Researcher: The site on this DUF427 domain-containing protein mixes tyrosines, a tryptophan and cysteines with charged loop residues, so a binder has to cover greasy surface while satisfying the polar groups around it. Our binder is a nanobody, numbered sequentially along its chain rather than by an antibody scheme.

Target: MPEKPVRIPGPDHPITIEANPARVVVTLAGRVIADSRRALTLREASYPPVQYIPRDDVDMSLLETSLHTTYCPYKGQCSYYSIPFGGEGAVNAAWSYEAPYQSVVAIKDHLAFYPDRVDRIAQD

Starting nanobody: QVQLVESGGGLVQTGDSLRLSCAASGRTLSLYSIGWFRQAPGKERELVAAISEFGRRTYYADFAKGRFTISRDNAKNMLYLRMSSLKPEDTAVYYCAALSSPGFILREEYFLYWGQGTQVTVSS

Backbone model:
């Protein structure tokens, strides 16, 4: 069996990661899931930017580890977390690349959230 | 891990409608954004339509807009593509594929699980 493909970002598929100086707050059902001034903005090709929030700025006690995993050829294996008090709408609501490939190593120990599986991802 | 099997292809005439189905097994389809691709003889494979895990986001290629509708039934573990106003140019093998990356990044290399395809032939 061939190994999973590995790709390096380039002109056909650019990926950039930049510090986000804004305050990023993730809320669900009136509760703060994450609150950070140290988020990283990952931009990938023409897709909307994604905020990666340091794990230390996420209330991990509100999250539950999921058995679901996926794979990105540019970033590596992706792990998921659910937010149990959010019910079915918050299943696999967050993801993390725990061993990211070198080109995106900066997002190690960061979580990102699906905007439609939380109430708000605010930037101030 | 997820197994995908397409059905519903066949020979039809210009102007006809046809519904393709994609049955998933091994894993629940609700874990994945899913897309339909097609490949005509001598052409590169191209994305036709895609739908997110809970159906809140959809994508249609320009040639499909207004004629094709993607839908999913997570309770039945099924994905559908309804095609109307079919043209000879729609003749192709149609594939169902699961997106194996967080977000809705619709690059072919992010689709890791593929069905074997179903032939659609549209005669004049």
């Amino acid at each position: 069996m061939p190994e999973k493909p590995v790709r390096i970002p380039g002109p056909d598929h650019p990926i950039t990661i930049e510090a986000n100086p804004a305050r990023v707050v993730v809320t669900l059902a009136g509760r703060v899931i994450a609150d950070s001034r140290r988020a990283l903005t990952l931009r990938e090709a023409s897709y909307p930017p994604v905020q990666y929030i340091p794990r230390d700025d996420v209330d991990m006690s509100l999250l539950e580890t999921s058995l679901h995993t996926t794979y990105c050829p540019y970033k590596g294996q992706c792990s998921y977390y659910s937010i149990p008090f959010g019910g079915e709408g918050a299943v696999n609501a967050a993801w993390s690349y725990e061993a990211p490939y070198q080109s995106v190593v900066a997002i190690k120990d960061h979580l990102a959230f699906y905007p439609d599986r939380v109430d708000r991802i605010a930037q101030d | 891990q997820v197994q995908l099997v397409e059905s519903g292809g066949g020979l039809v005439q210009t102007g006809d409608s046809l519904r393709l189905s994609c049955a998933a097994s091994g894993r629940t389809l609700s874990l994945y954004s899913i897309g339909w691709f097609r490949q005509a003889p001598g052409k590169e494979r191209e994305l036709v339509a895609a739908i997110s895990e809970f159906g809140r986001r959809t994508y249609y290629a320009d040639f499909a807009k207004g004629r094709f509708t993607i839908s999913r039934d997570n309770a039945k573990n099924m994905l559908y593509l309804r095609m109307s106003s079919l043209k000879p140019e729609d003749t192709a093998v149609y594939y169902c594929a699961a997106l194996s990356s967080p977000g809705f990044i619709l690059r072919e290399e992010y689709f890791l699980y593929w069905g074997q395809g179903t032939q659609v032939t549209v005669s004049s």

Modeller: All structures and binding effects here come from computation, not measurement. The starting nanobody is our reference until a mutant improves on it.

Researcher: Binder R56 in CDR2 rests against target D116, and I105 in CDR3 against target Y47. Is it true that R56S+I105G would leave binding unaffected?

Modeller: No, predicted binding drops sharply, and the mutant has no reliable pose. Both mutations shorten a contacting side chain, so this pair alone cannot assign the blame.

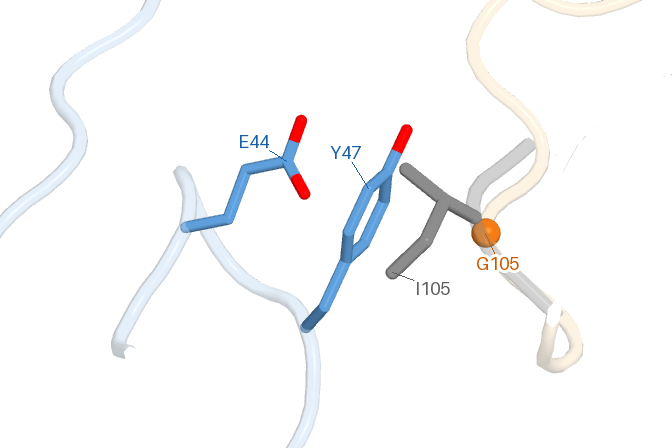
I105G near target E44 and Y47, with the old side chain gray, the new residue orange and the target's residues blue. The close-ups each come from a single predicted structure, whose polar contacts are dashed; the text counts only contacts that most of the models share.

Researcher: Binder S100 in CDR3 hydrogen-bonds to the backbone of target Y71 through both its backbone and its hydroxyl. Is S100G likely to be harmful?

Modeller: Yes, it is predicted to be very harmful, with no settled placement on the target. Glycine removes the hydroxyl and may make the loop too flexible to hold the backbone pairing.

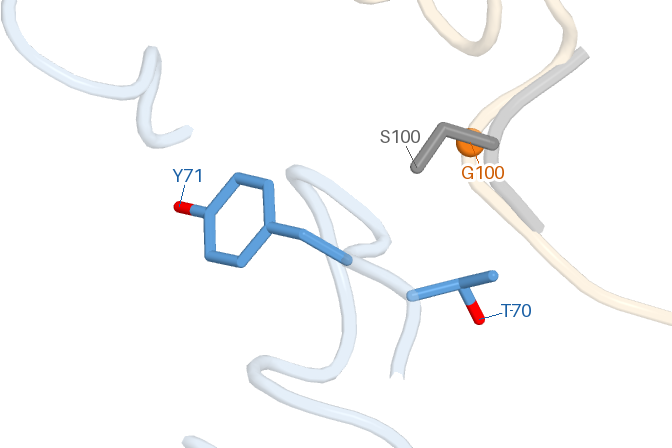
S100G beside target T70 and Y71.

Researcher: State whether S100N+I105F, changing the binder's contacts with target Y71 and Y47 respectively, is favourable or unfavourable.

Modeller: Unfavourable in the prediction. Both side chains grow, but the pose is too uncertain to show whether either is crowded.

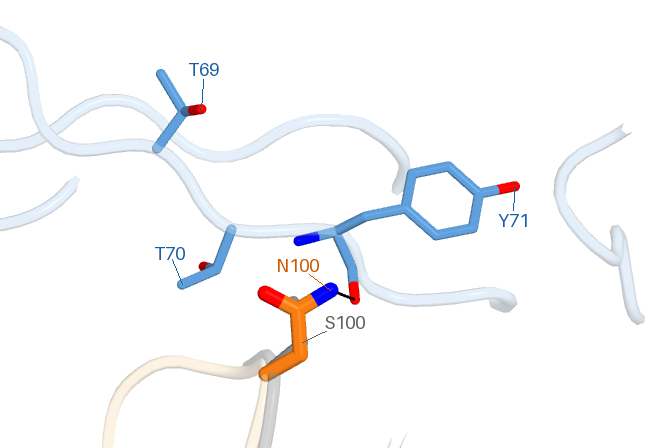
S100N, from the double mutant, beside target T69, T70 and Y71.

Researcher: Briefly: S100N alone, replacing the serine bonded to target Y71, and binding?

Modeller: It greatly impairs predicted binding, again without a dependable pose. In this sequence, asparagine apparently cannot stand in for serine. The loss is smaller with I105F present, so that mutation may have cushioned it.

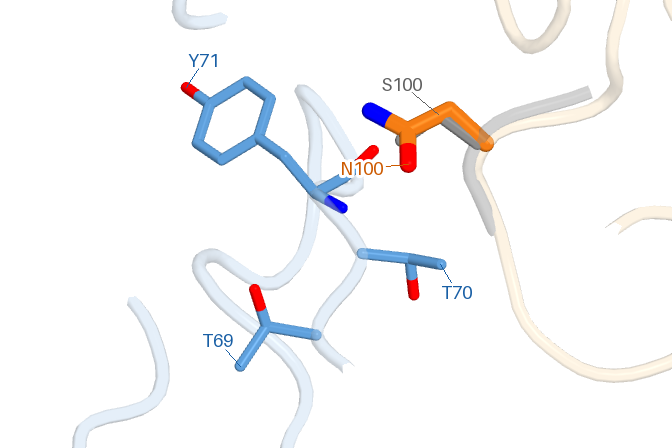
S100N alone, with target T69, T70 and Y71.

Researcher: Is it true that R56S alone, removing the arginine that lies against target D116, would leave binding unaffected?

Modeller: Yes, predicted binding is essentially unaffected, and the reference stays. The serine hydrogen-bonds to D116, perhaps making up for the lost packing. That points to I105G as the likely source of harm in R56S+I105G.

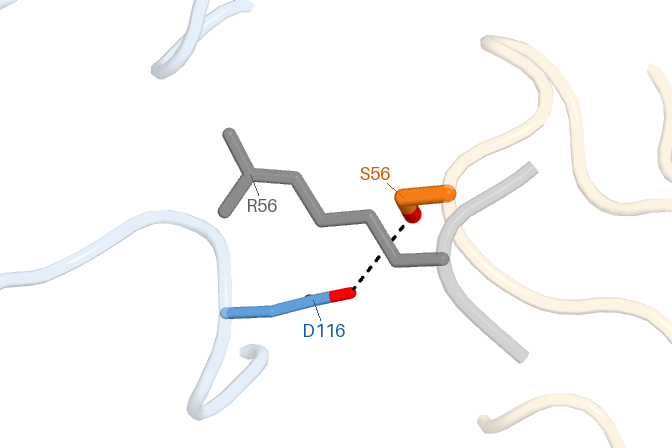
R56S next to target D116.

Researcher: Binder R107 in CDR3 hydrogen-bonds to the backbone of target D12 and leans on target H13 and Y47. Is R107S likely to be harmful?

Modeller: No, it is expected to be neutral, so we keep the reference. Serine only grazes Y47. Binder L106 also loses its backbone hydrogen bond to Y47, and binder E109 its packing against target R7. The arginine's contacts seem to bring little net benefit.

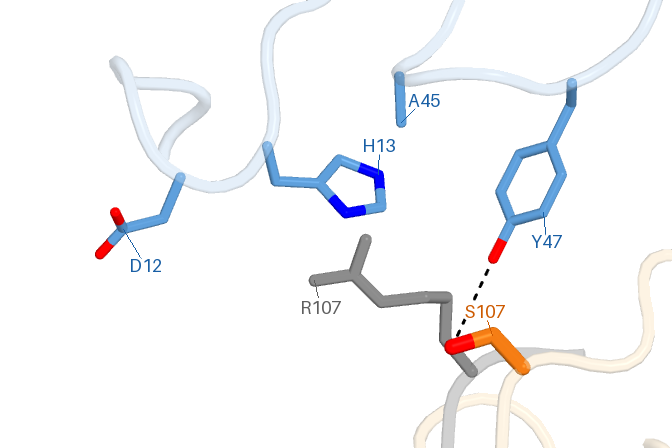
R107S with target D12, H13, A45 and Y47.

Researcher: Binder Y32 in CDR1 sits against target H68. State whether Y32N is favourable or unfavourable.

Modeller: Strongly unfavourable, as computed, and no convincing complex forms. A small amide probably cannot replace the ring's broad contact with the histidine, though the ring may also support the binder's own loops.

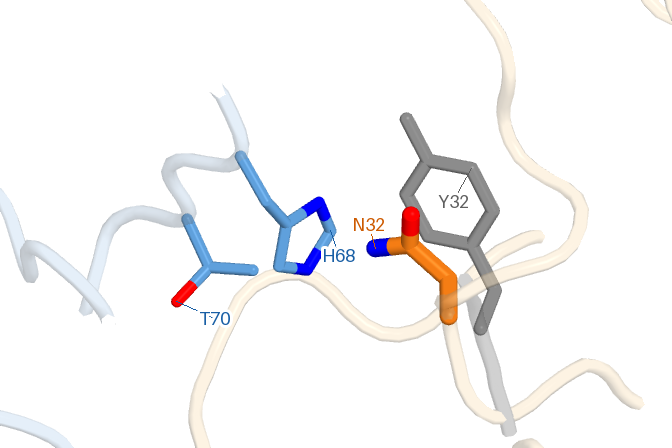
Y32N near target H68 and T70.

Researcher: Binder E53 in CDR2 forms a salt bridge with target R117, while binder R107 touches target D12, H13 and Y47. Briefly: E53S+R107L and binding?

Modeller: The pair improves predicted binding and becomes the reference. S53 hydrogen-bonds to R117, and L107 lies against Y47. Keeping both partners engaged without having to strip water from charged side chains may help, but neither mutation can be credited separately.

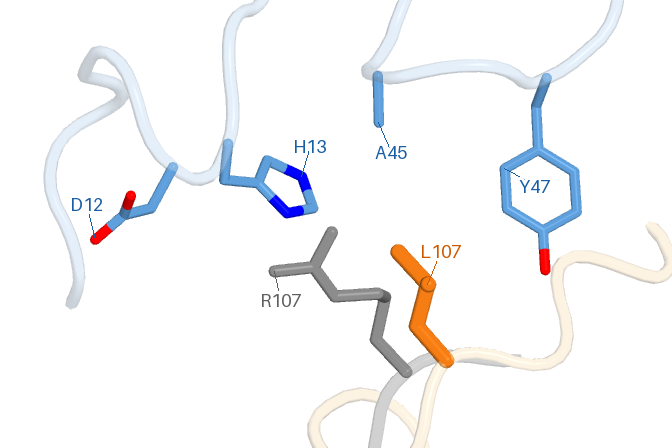
R107L with target D12, H13, A45 and Y47.

Researcher: Binder L31 in CDR1 contacts target H68 and hydrogen-bonds to it through its own backbone. Is it true that L31Y would leave binding unaffected?

Modeller: Yes, modelled binding hardly changes, and L31 stays. Tyrosine keeps both interactions, plausibly because the hydrogen bond needs no particular side chain and either residue can supply the packing.

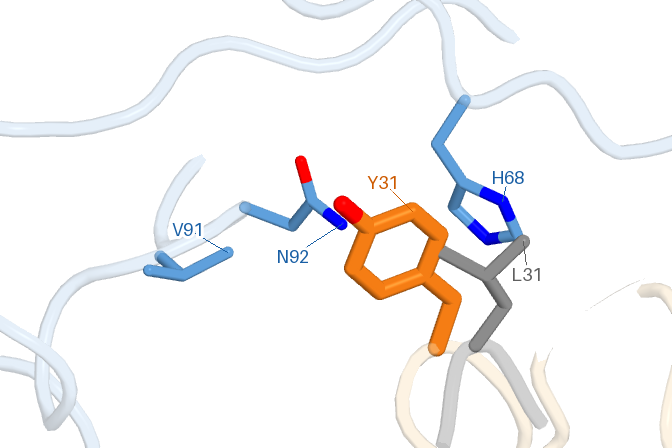
L31Y near target H68, V91 and N92.

Researcher: In the current reference, binder E109 in CDR3 hydrogen-bonds to target H13 and Y74. Is E109I likely to be harmful?

Modeller: No, the prediction is neutral, and it is not adopted. Isoleucine instead nestles against target R7 and P73, while binder Y110 loses its packing with H13. The new nonpolar contacts may roughly offset those losses.

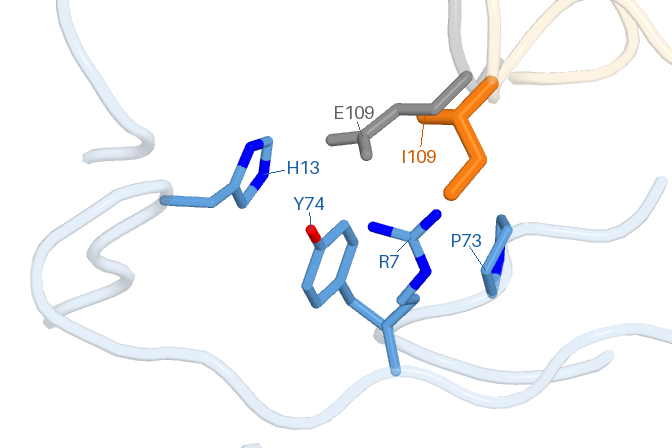
E109I among target R7, H13, P73 and Y74.

Researcher: State whether E109Q, taking the charge off that same partner of target H13 and Y74, is favourable or unfavourable.

Modeller: Neither; it looks neutral in the prediction, so E109 remains. Glutamine keeps both hydrogen bonds and touches target R7. The negative charge appears dispensable here.

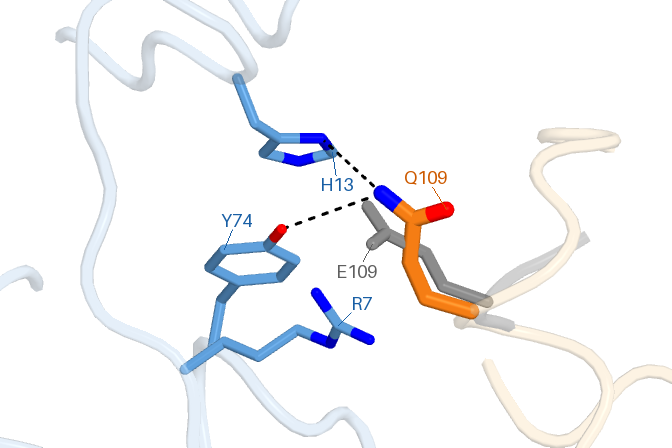
E109Q with target R7, H13 and Y74.

Researcher: Binder S101 in CDR3 only skims target T70, Y71, C72, Y80 and Y97. Briefly: S101V and binding?

Modeller: It improves computed binding and joins E53S+R107L in the reference. Valine presses against C72, and binder R56 gains contact with target D116. A branched nonpolar side chain probably suits these sulfur and aromatic neighbours better than a small hydroxyl does.

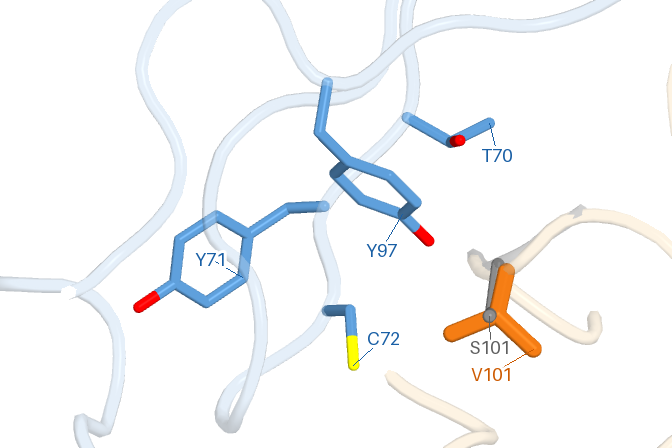
S101V among target T70, Y71, C72 and Y97.

Researcher: Binder F54 in CDR2 lies against target G89 and R117, and the backbone of G103 in CDR3 hydrogen-bonds to target Y114. Is it true that F54Q+G103F would leave binding unaffected?

Modeller: No, binding is predicted to fall steeply, with no trustworthy pose. Removing the ring at 54 could cost packing, and adding one at 103 could crowd the loop. Either or both may be responsible.

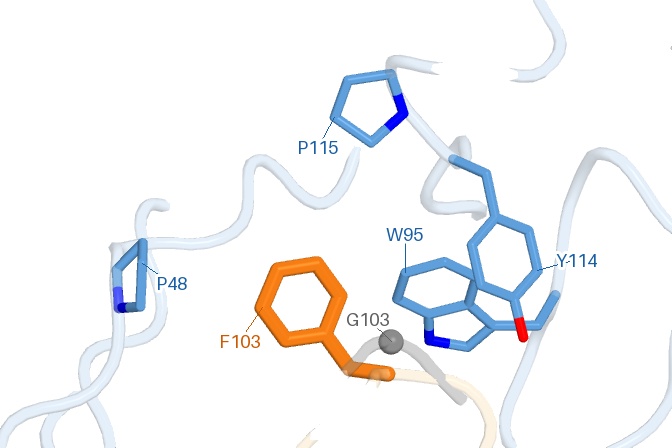
G103F near target P48, W95, Y114 and P115.

Researcher: Binder S100 still holds the backbone of target Y71 through its backbone and hydroxyl. Is S100N likely to be harmful on the present reference?

Modeller: No, here it is predicted to be beneficial, and it is carried forward. Asparagine keeps the backbone pairing with Y71 and trades the side-chain hydrogen bond for contact with target T70. The same mutation badly hurts the starting design, so its effect depends on the intervening changes. Neighbouring V101 may steady the loop enough to free it from needing the hydroxyl, although E53S+R107L could also contribute.

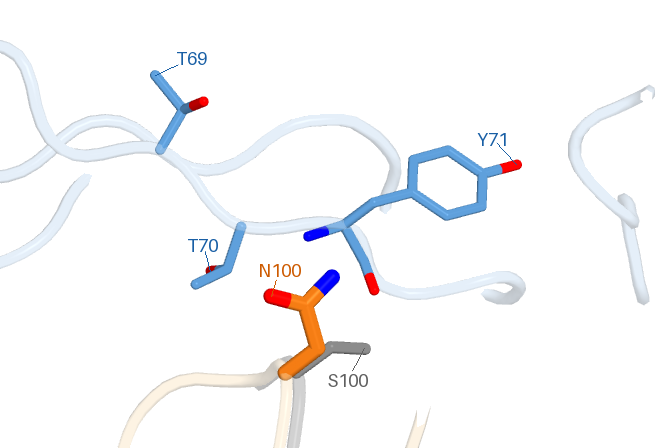
S100N on the updated reference, beside target T69, T70 and Y71.

Researcher: In the binder's CDR3, F104 just brushes target Y47, whereas I105 packs against it. State whether F104M+I105V is favourable or unfavourable.

Modeller: Unfavourable, by prediction. M104 still brushes Y47 and V105 still packs against it, so the contacts do not explain the loss or single out either mutation.

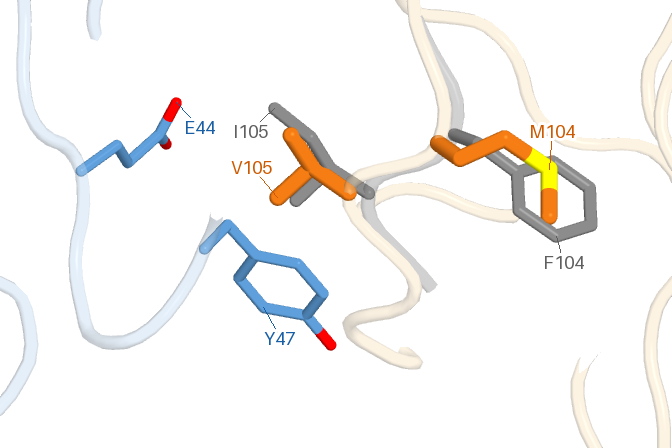
F104M+I105V near target E44 and Y47.

Researcher: Binder Y110 in CDR3 hydrogen-bonds to target H13 and E44, and fits against both as well as target C72, P73 and Y74. Briefly: Y110D and binding?

Modeller: It severely impairs predicted binding, leaving no credible pose. Aspartate lacks the ring's surface and reach, and would probably bring a negative charge close to E44.

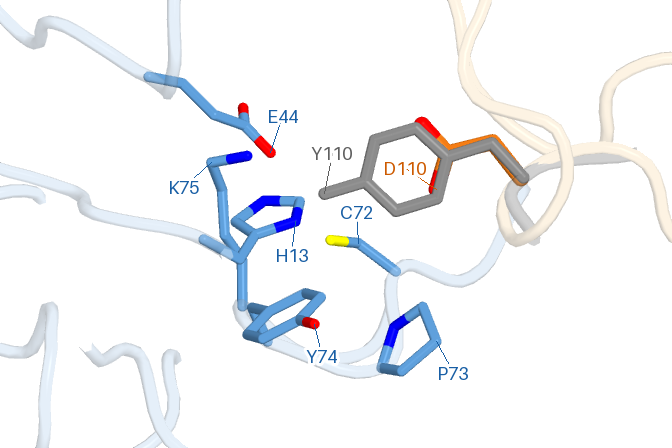
Y110D laid onto the reference's pose, with target H13, E44, C72, P73, Y74 and K75.

Researcher: Take binder F54, against target G89 and R117, and binder G103, bonded to target Y114. Is it true that F54Y+G103R would leave binding unaffected?

Modeller: No, modelled binding drops, despite new contacts. Y54 stays against R117 and hydrogen-bonds to the backbones of target E88 and V91. R103 bonds to the backbone of target P48 and touches target V50 and W95, while binder P102 takes over the bond to Y114. However, binder L106 loses its bond to target Y47, and at target H13, binder E109 loses a hydrogen bond and Y110 its packing. The arginine may displace CDR3, but its effect is not isolated.

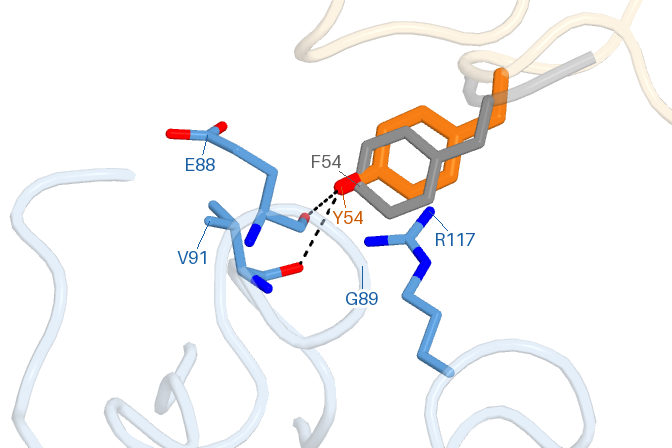
F54Y with target E88, G89, V91 and R117.

Researcher: Binder I105 rests on target Y47. Is I105G alone likely to be harmful?

Modeller: Yes, it is predicted to be harmful. Glycine scarcely reaches Y47. The backbone hydrogen bond to Y47 passes from binder L106 to L107, which stops packing there, and binder E109 gives up its bond to target H13 while gaining contact with target P73. Isoleucine probably both covers the tyrosine and positions this stretch of loop.

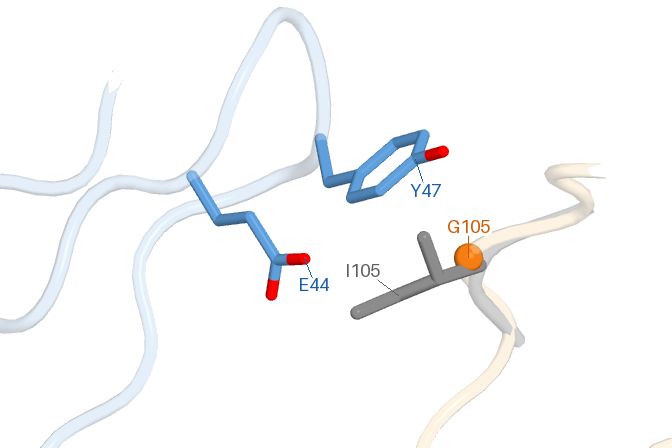
I105G alone, near target E44 and Y47.

Researcher: Which design comes out best overall?

Modeller: The one carrying E53S+S100N+S101V+R107L. It is predicted to bind far better than the start, with a confidently modelled interface.

Its sequence: QVQLVESGGGLVQTGDSLRLSCAASGRTLSLYSIGWFRQAPGKERELVAAISSFGRRTYYADFAKGRFTISRDNAKNMLYLRMSSLKPEDTAVYYCAALNVPGFILLEEYFLYWGQGTQVTVSS

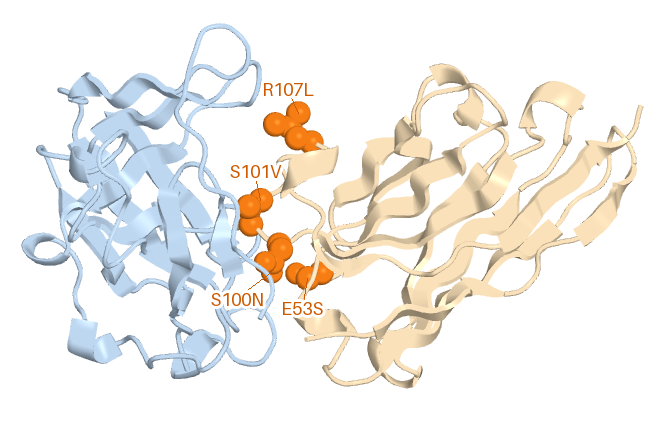
The whole final complex, with the target pale blue, the binder pale orange and side chains that differ from the start as orange spheres.

Researcher: What does this target want from a binder?

Modeller: The predictions favour a CDR3 that combines backbone hydrogen bonds with nonpolar packing. The backbones of binder residues 100, 103 and 106 engage target Y71, Y114 and Y47 respectively. Binder V101 meets target C72, and P102, never varied, sits against target C78, Y80, W95 and Y97. Binder I105 and L107 cover target Y47, while binder Y110 supplies both a ring and hydrogen bonds to target H13 and E44. Outside CDR3, the favoured design keeps binder Y32 against target H68, with a small polar residue at 53 and an aromatic one at 54 beside target R117.

Binder positions 31, 56, 107 and 109 look tolerant of substitution. The predictions argue against glycine at 100 or 105, and against small polar replacements for the tyrosines at 32 and 110. Bulk at 103 is suspect, though it only appears alongside changes at 54. Asparagine at 100 is favoured only with the other retained mutations in place, so a mutation is best judged in the sequence that will carry it.